# Mutations at the interface between a minibinder and FliS

The binder covered a helical surface of FliS, a flagellar secretion chaperone from Clostridia, where aliphatic side chains and a tyrosine lay among acidic and basic residues. The binder itself was a miniprotein of 93 residues. All structures and effects on binding described here were inferred by computation, and none was observed experimentally.

Target sequence: MADVNPYQAYLQNTVMMANHKELPALLYDGVLKFLGRAQKAIEAGEVPAAHEALIRAQEIINHLHATLDRNYEISADLAAIYEYCLRRLAEANLKKDAAIVAEVAELIKDLASTWRQAMARVGTNGAASGGS

Starting binder sequence: MSEIEKVKRMYRELQEILRKLARLVSSGDGDSEEIREALERFGRLFERFSEMIERAERRGAEENEDEEELSRLYPARILIKFKFGVIELLIQQ

This is the structural model for those sequences.
Amino acid sequence: MADVNPYQAYLQNTVMMANHKELPALLYDGVLKFLGRAQKAIEAGEVPAAHEALIRAQEIINHLHATLDRNYEISADLAAIYEYCLRRLAEANLKKDAAIVAEVAELIKDLASTWRQAMARVGTNGAASGGS
Amino acid sequence: MSEIEKVKRMYRELQEILRKLARLVSSGDGDSEEIREALERFGRLFERFSEMIERAERRGAEENEDEEELSRLYPARILIKFKFGVIELLIQQ
């Protein structure tokens, strides 16, 4: 029980889901794509297009939130970040505020970067003595 | 310099320390002293960062100033905490 590394189990579960180890990164990229569309639509005054893009981004974030494994402490921090993003995007949609959209986009970029670094480390640990 | 600007500067410094830690851990060549020094520097800076956020939130709540900037302090602290937690777990491997 105490010998099981919770982070290693978390990474293995992520890797198992990820015969798609890039799946969370792909979902983050999808969020950023829709947020970019929302920013452009807001700046152009295209309210229905902005609404639609923001809804699509929120749907992806809801999925990320719903699929978190709550057995890990770092998942609580991720959940808090996702919940914040969902609240801010709802506000951005009500106000048609591109600055709020940009704020959320920066958070998602940072999460995507962190995720890619962690996944690269996991793969390296398995073959680190061998090189690339 | 405003309190929020000081917090932003400390946020950037914390991000730089996290990048250094990630590199030292991923290289496998970082000696334990370099990692320990970076962890100690992170801890002291994060403590100050947290204190400044609390102070800025108290002052902002009483002043009609920077409401948007104050709302961004909440995720900034959590994001730094999350990233550090990931690095800590990688160190223990």

In the starting model, the binder's third helix supplied most of the contacts, running from target Arg88 at one end to target Arg121 at the other. All mutations were made in the binder and lay in this helix unless stated otherwise. Each mutant was built on, and compared with, the best design up to that point, termed the parent.

(1) Glu68 was mutated to Ser and Arg72 to His. Glu68 had formed a salt bridge with target Arg88 while lying near the like charges of target Glu91 and Glu103, and Arg72 had rested against Glu103. For this mutant, the predicted strength of binding shrank, and the starting design remained the parent. The mutant could not be placed reliably on the target, so its contacts offered no explanation, and neither mutation could be singled out.

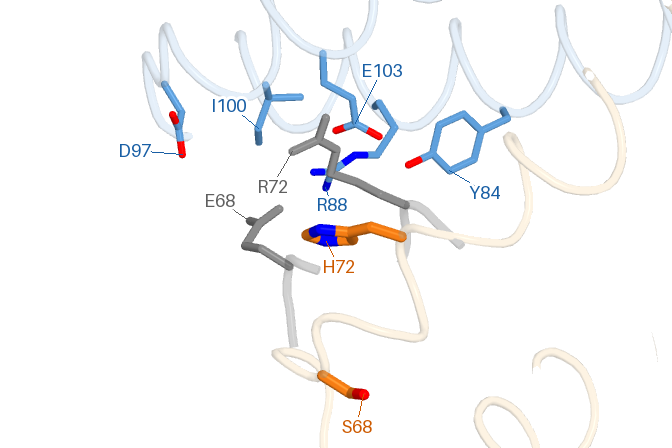
Glu68 to Ser and Arg72 to His, with old side chains in gray, new ones in orange, and target Tyr84, Arg88, Asp97, Ile100 and Glu103 in blue. Only one of the repeated predictions is pictured each time, with dashes for its possible hydrogen bonds; the description keeps to bonds found in a majority of the models.

(2) Gln92, which had no persistent contact with the target, was mutated to Asn. In comparison to the parent, the binder carrying Asn92 showed essentially no change in predicted affinity, and the mutation was not kept. The shorter amide likewise found no steady partner, which suggested that this position contributed little to the interface.

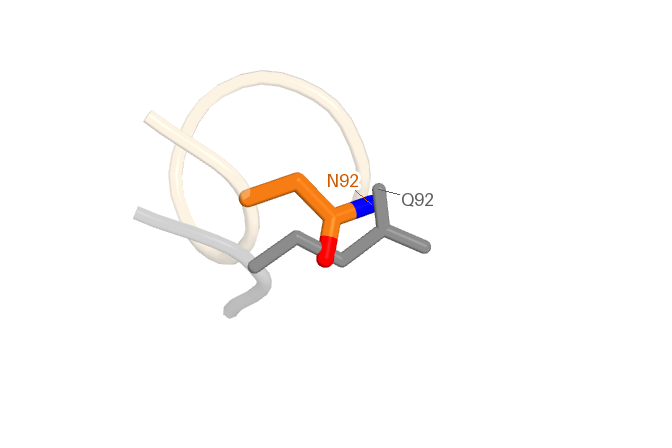
Gln92 to Asn, with no target residue near enough to be drawn.

(3) Lys81, which had formed a salt bridge with target Asp77, was mutated to His. Relative to the parent, this was predicted to make a far better binder, and the mutant became the new parent. His81 lay against Asp77 and hydrogen-bonded to it, while binder Phe82 gained a backbone hydrogen bond to the same residue. A compact ring may have suited this site better than a long, flexible lysine, letting the helix settle closer while preserving a polar interaction.

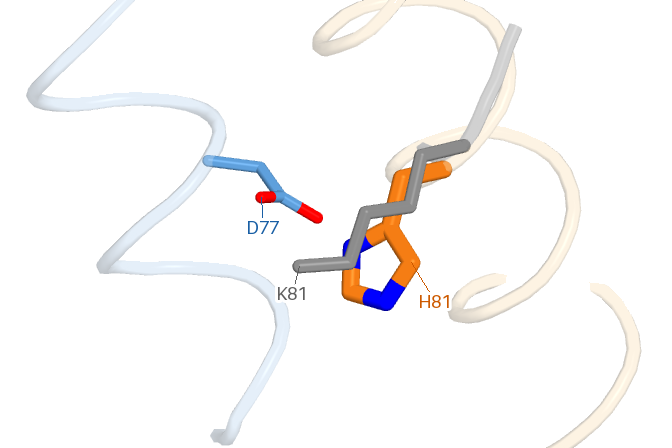
Lys81 to His, shown with target Asp77.

(4) Tyr74 was mutated to Glu and Leu79 to Ile. The tyrosine had leaned on target Tyr84, and the leucine on target Asp110. With these mutations, the modelled complex seemed far more loosely bound, and both were discarded. Glu74 made no lasting contact, Ile79 met target Ile81 and Leu107, and binder Pro75 lost its contact with Leu107. The missing aromatic ring or the fit of a β-branched side chain could have been responsible, but the two effects were not separated.

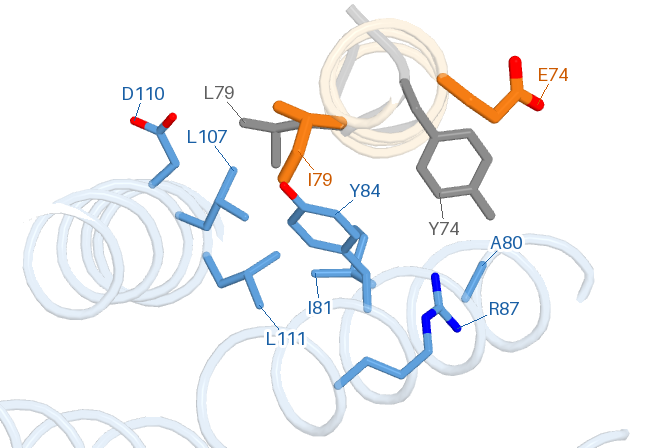
Tyr74 to Glu and Leu79 to Ile, among target residues including Ile81, Tyr84, Leu107 and Asp110.

(5) Glu68 was mutated to Gln and Leu89 to Met. In this parent, Glu68 had only grazed target Arg88, and Leu89 had packed against target Ile74. After these mutations, the binder was predicted to hold the target more tightly than the parent did, and both were carried forward. Gln68 lightly touched target Ala99, whereas Met89 kept the Ile74 contact and also reached target Thr14 and Tyr72. The longer reach of methionine and the removal of a negative charge near target glutamates were both plausible contributors.

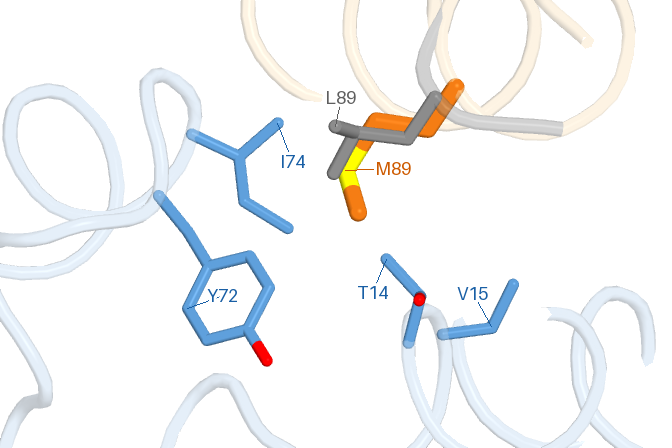
Leu89 to Met, shown with target Thr14, Val15, Tyr72 and Ile74.

(6) His81 was mutated to Tyr and Phe82 to Val. Both had touched and hydrogen-bonded to target Asp77, the latter through a backbone bond, and Phe82 had also nestled among target Ile74, Leu78, Leu111 and Thr114. For this mutant, the computed strength of binding shrank sharply, and the parent was retained. No dependable binding arrangement emerged. Valine was probably too small for the space the phenyl ring had filled, and tyrosine may have fitted poorly beside Asp77, although neither was tested alone.

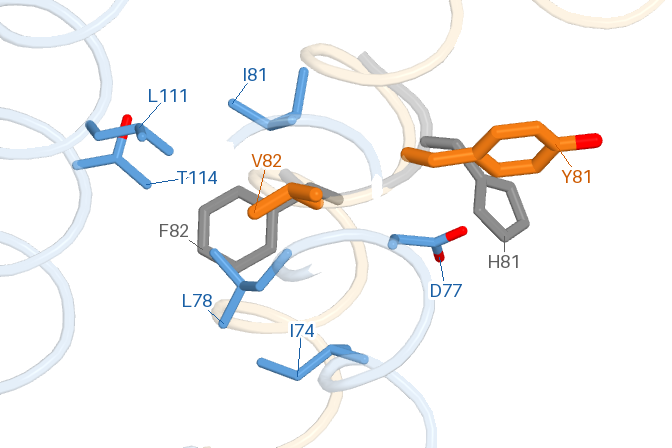
His81 to Tyr and Phe82 to Val, shown with target Ile74, Asp77, Leu78, Ile81, Leu111 and Thr114.

(7) Leu79 was mutated to Met and Gly85 to Leu. Leu79 had contacted target Asp110, while Gly85 had scarcely reached target Ile74. In comparison to the parent, the binder carrying both showed about the same predicted affinity, and neither was adopted. Met79 touched target Ile81, Leu107, Asp110 and Leu111, and Leu85 lay against target Glu73 and Ile74. The contacts did not explain why this broader packing brought no gain.

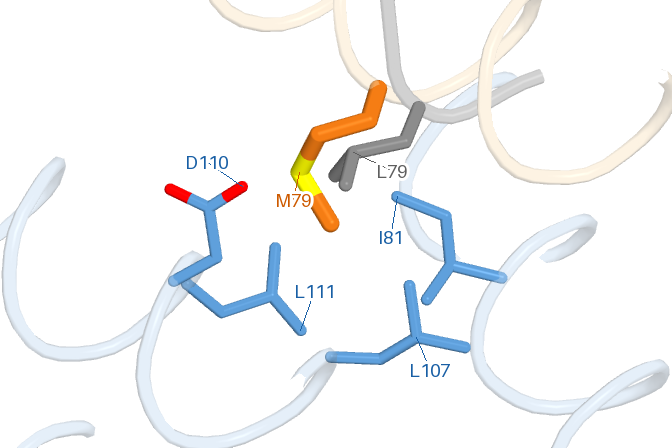
Leu79 to Met, shown with target Ile81, Leu107, Asp110 and Leu111.

(8) Ile78, which had rested on target Asp77 and Ile81, was mutated to Ser. Relative to the parent, this was predicted to make a far poorer binder, and the mutant was set aside. Ser78 still touched both residues, but several neighbouring interactions disappeared: binder Tyr74 left target Tyr84, binder Pro75 left target Leu107, and binder Phe82 lost its backbone hydrogen bond to Asp77. Binder Arg72 also came near the like charge of target Arg88. In this parent, the bulk of isoleucine appeared to help seat the surrounding helix.

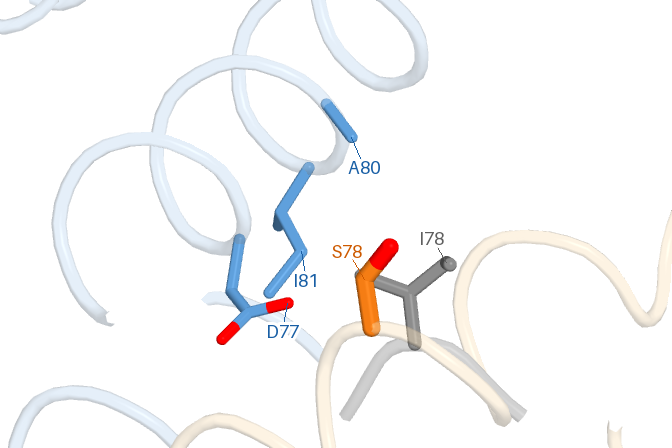
Ile78 to Ser, shown with target Asp77, Ala80 and Ile81.

(9) Arg72, which had made only marginal contact with target Glu103, was mutated to Tyr. With this mutation, the modelled complex seemed much more loosely bound, and the arginine was kept. Tyr72 had no stable partner on the target. So slight a change in contact hardly accounted for the loss, but attraction between opposite charges acts over a distance and may have mattered here.

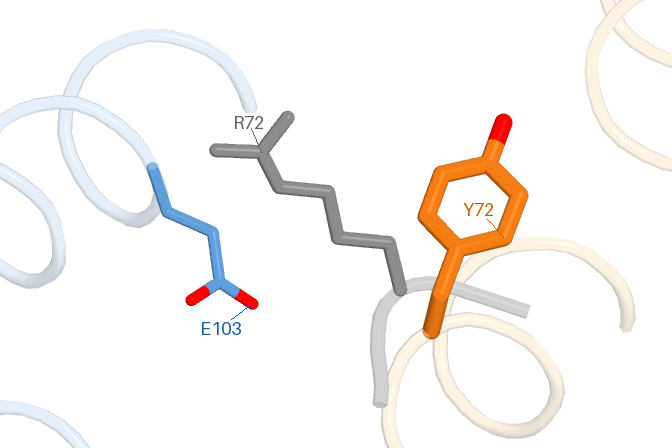
Arg72 to Tyr, shown with target Glu103.

(10) Pro75 was mutated to Ala and Ile78 to Ser. Pro75 had lain against target Tyr84 and Leu107, and Ile78 against target Asp77 and Ile81. After these mutations, the binder was expected to hold the target more tightly than the parent did, and it became the new parent. Ala75 retained Tyr84 and Ser78 retained Ile81. Binder Gln15, in the first helix, gained a hydrogen bond to target Asp110, and binder Gln68 hydrogen-bonded to Tyr84 and packed against target Arg88. In exchange, the binder gave up the packing of Tyr74 on target Tyr84 and of Met89 on target Ile74, along with the backbone bond of Phe82. Since Ser78 alone had been unfavourable in the same parent, Ala75 accounted for the reversal, though its effect without Ser78 was unknown. Proline lacks the amide hydrogen used in helical bonding, and replacing it may have let the helix reseat around the small serine.

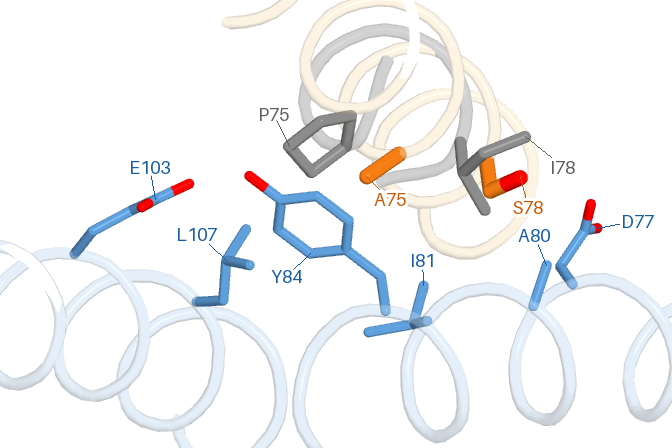
Pro75 to Ala and Ile78 to Ser, shown with target Asp77, Ala80, Ile81, Tyr84, Glu103 and Leu107.

(11) Ser71 was mutated to Ala and Lys83 to Gln. Ser71 had touched target Tyr84 and hydrogen-bonded to target Arg87; Lys83 had lain along target Asp110 and Thr114, forming a salt bridge with the former. For this mutant, the predicted strength of binding declined, and the parent stood. Ala71 kept only the Tyr84 contact, and Gln83 hydrogen-bonded to Thr114. The binder shifted, picking up contacts with target Tyr7 and Gln8 but losing, among others, the bond from its Gln15 to Asp110. The new contacts apparently did not make up for the lost polar pairings, and either mutation could have been at fault.

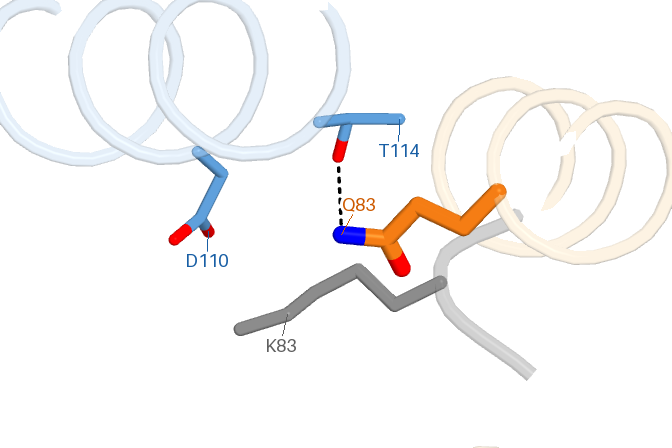
Lys83 to Gln, shown with target Asp110 and Thr114.

(12) Val86 was mutated to Ile and Gln92 to Asn. Val86 had sat against target Thr114, and Gln92 had no regular partner. In comparison to the parent, the binder carrying this pair showed no appreciable change in computed affinity, and it was not taken forward. Ile86 touched target Trp115 as well as Thr114, while Asn92 remained unengaged. Position 86 seemed to have room for an extra methylene group without profiting from it.

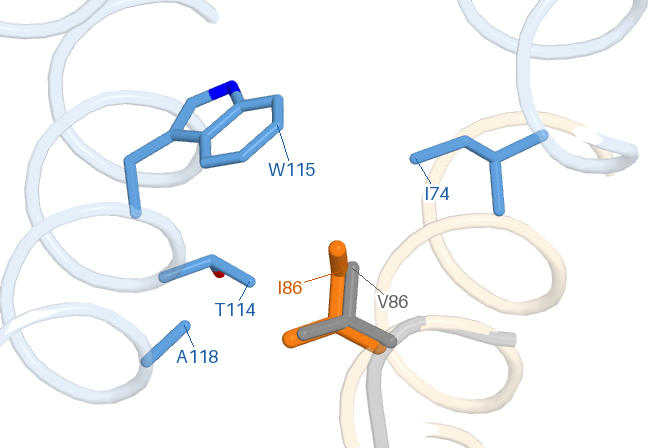
Val86 to Ile, shown with target Ile74, Thr114, Trp115 and Ala118.

(13) Ala22, in the first helix, was mutated to Asn, and Asp29, in a loop, to Gly. Ala22 had brushed target Gln117, whereas Asp29 had made no consistent contact. Relative to the parent, the mutant was predicted to be a roughly equivalent binder, and the parent was kept. Asn22 hydrogen-bonded to target Arg121 and binder Met89 regained target Ile74, but binder Gln15 lost its bond to target Asp110; Gly29 remained without a partner. These gains and losses may have cancelled.

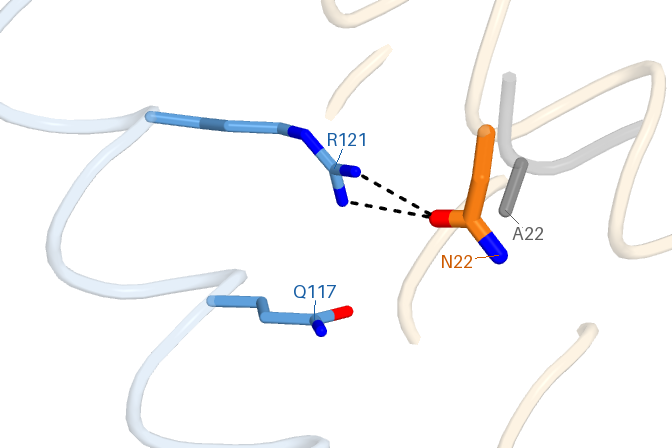
Ala22 to Asn, shown with target Gln117 and Arg121.

(14) Lys83, the salt-bridge partner of target Asp110 and a packing partner of target Thr114, was mutated to Pro. With this mutation, the modelled complex seemed far more loosely bound, and the mutant was rejected. Its position on the target could not be assigned with confidence. Proline removed the positive charge and probably also distorted the helix next to binder Phe82, so the loss could not be ascribed to charge alone.

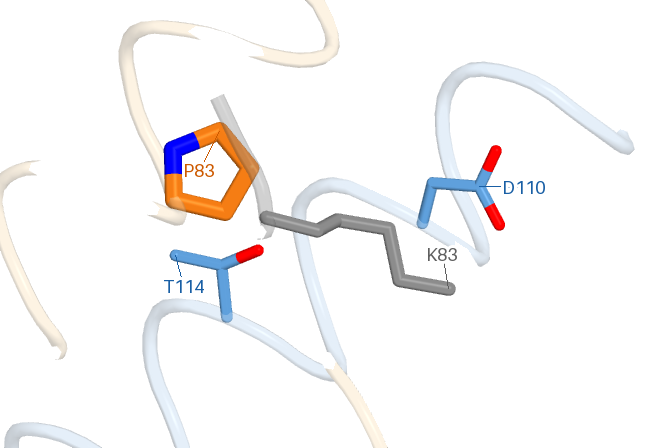
Lys83 to Pro, shown with target Asp110 and Thr114.

(15) Val86 was mutated to Ala and Met89 to Ile. Val86 had packed against target Thr114, while Met89 had only skimmed target Ile74 in this parent. After these mutations, the binder was predicted to hold the target more loosely than the parent did, and neither was retained. Ala86 made only glancing contact with target Thr114 and Ala118, as did Ile89 with target Val122. Thinner packing at position 86 was a reasonable explanation, although a cost from the branched residue at position 89 could not be excluded.

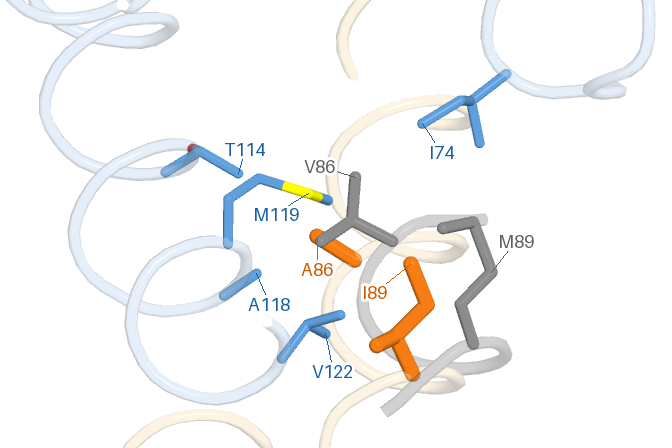
Val86 to Ala and Met89 to Ile, shown with target Ile74, Thr114, Ala118, Met119 and Val122.

(16) Lys83 was mutated to Ser and Leu90 to Ile. Lys83 had paired with target Asp110 and touched target Thr114, and Leu90 had rested on target Ala118 and Arg121. For this mutant, the computed strength of binding fell, leaving the parent unchanged. Ser83 hardly reached Thr114, and Ile90 kept only Arg121. The binder shifted, bringing its Val86 onto Ala118 and its Met89 onto target Gln8 and Leu11, while its Gln15 lost the bond to Asp110. A shift had also accompanied Gln83, suggesting that the lysine helped to hold the helix in place, though both mutants carried a second mutation.

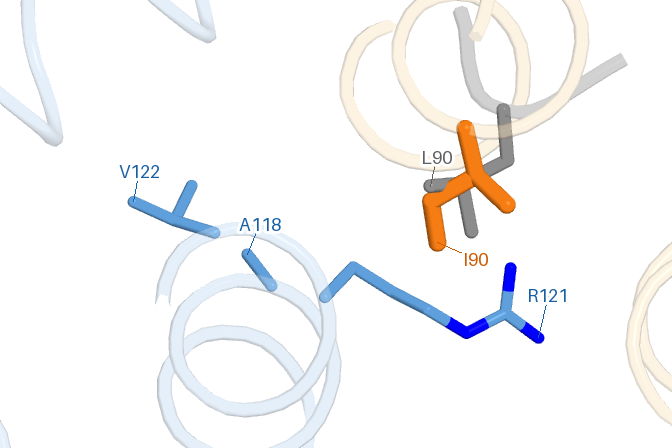
Leu90 to Ile, shown with target Ala118, Arg121 and Val122.

(17) Arg72 was mutated to Gln and Ser78 to Pro. In this parent, Arg72 had formed a salt bridge with target Glu103 despite lying near target Arg88, and Ser78 had touched target Ile81. In comparison to the parent, the binder carrying both showed a large loss of predicted affinity and was discarded. Gln72 merely grazed target Tyr84 and Glu103, while Pro78 met target Asp77, Ala80 and Ile81. Binder Gln68 and Ser71 lost their hydrogen bonds to target Tyr84 and Arg87, respectively. The broken salt bridge, a proline within the helix, or both may have been responsible.

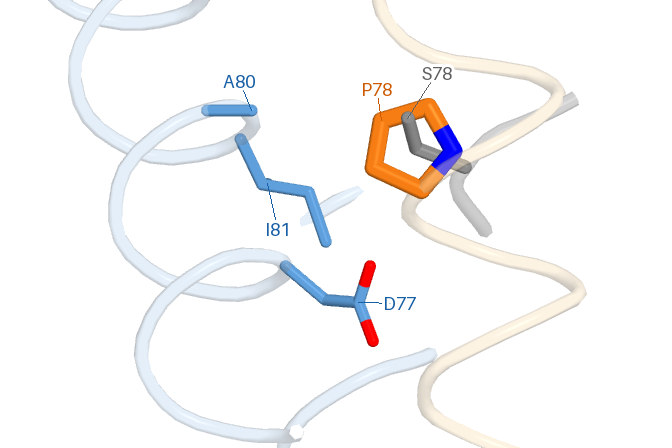
Ser78 to Pro, shown with target Asp77, Ala80 and Ile81.

(18) Arg72, paired with target Glu103 and close to target Arg88, was mutated to Val. Relative to the parent, this was predicted to make a much poorer binder, and the parent was retained. Val72 packed against target Tyr84 and binder Met89 regained target Ile74, but the salt bridge was gone, as was the hydrogen bond from binder Gln68 to Tyr84. Together with the His, Tyr and Gln mutants, this suggested that position 72 needed a long, positively charged side chain.

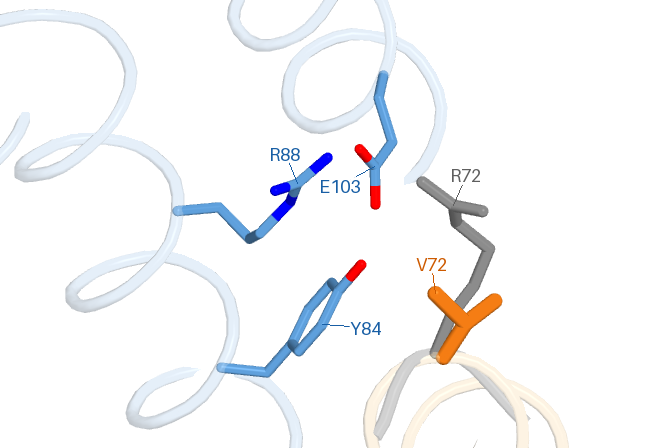
Arg72 to Val, shown with target Tyr84, Arg88 and Glu103.

The best design overall was mutant 10, which combined Glu68 to Gln, Pro75 to Ala, Ile78 to Ser, Lys81 to His and Leu89 to Met. It was predicted to bind far better than the starting design, and its interface was modelled with confidence.

Final binder sequence: MSEIEKVKRMYRELQEILRKLARLVSSGDGDSEEIREALERFGRLFERFSEMIERAERRGAEENEDEQELSRLYAARSLIHFKFGVIEMLIQQ

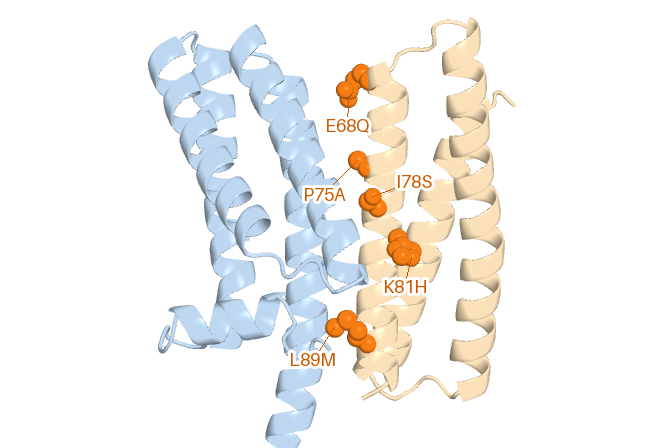
The whole final complex, with the target in pale blue, the binder in pale orange and the side chains that differ from the start as orange spheres.

Taken together, the predictions favoured a binder helix with a hydrophobic centre and well-placed polar partners around it. At the centre, they supported a large aromatic residue at position 82, facing target Ile74, Leu78, Leu111 and Thr114, although Phe82 was only replaced alongside its neighbour. Beside it, they favoured His81 against target Asp77, the only single mutation to give a large predicted gain. On either side, they favoured positive charges, with Arg72 facing target Glu103 and, on less direct evidence, Lys83 facing target Asp110.

Near target Ile81, Tyr84 and Arg87, the preferred binder combined the small residues Ala75 and Ser78 with the hydrogen-bonding Gln68 and Ser71. Towards the other end, it carried Val or Ile at position 86, followed by the hydrophobic Met89 and Leu90. The predictions argued against removing either positive charge, introducing proline into the contact helix, shrinking positions 82 or 86, or using Ser78 while Pro75 remained. Extra contacts from positions 22, 79, 85 and 86 brought no evident gain in predicted affinity.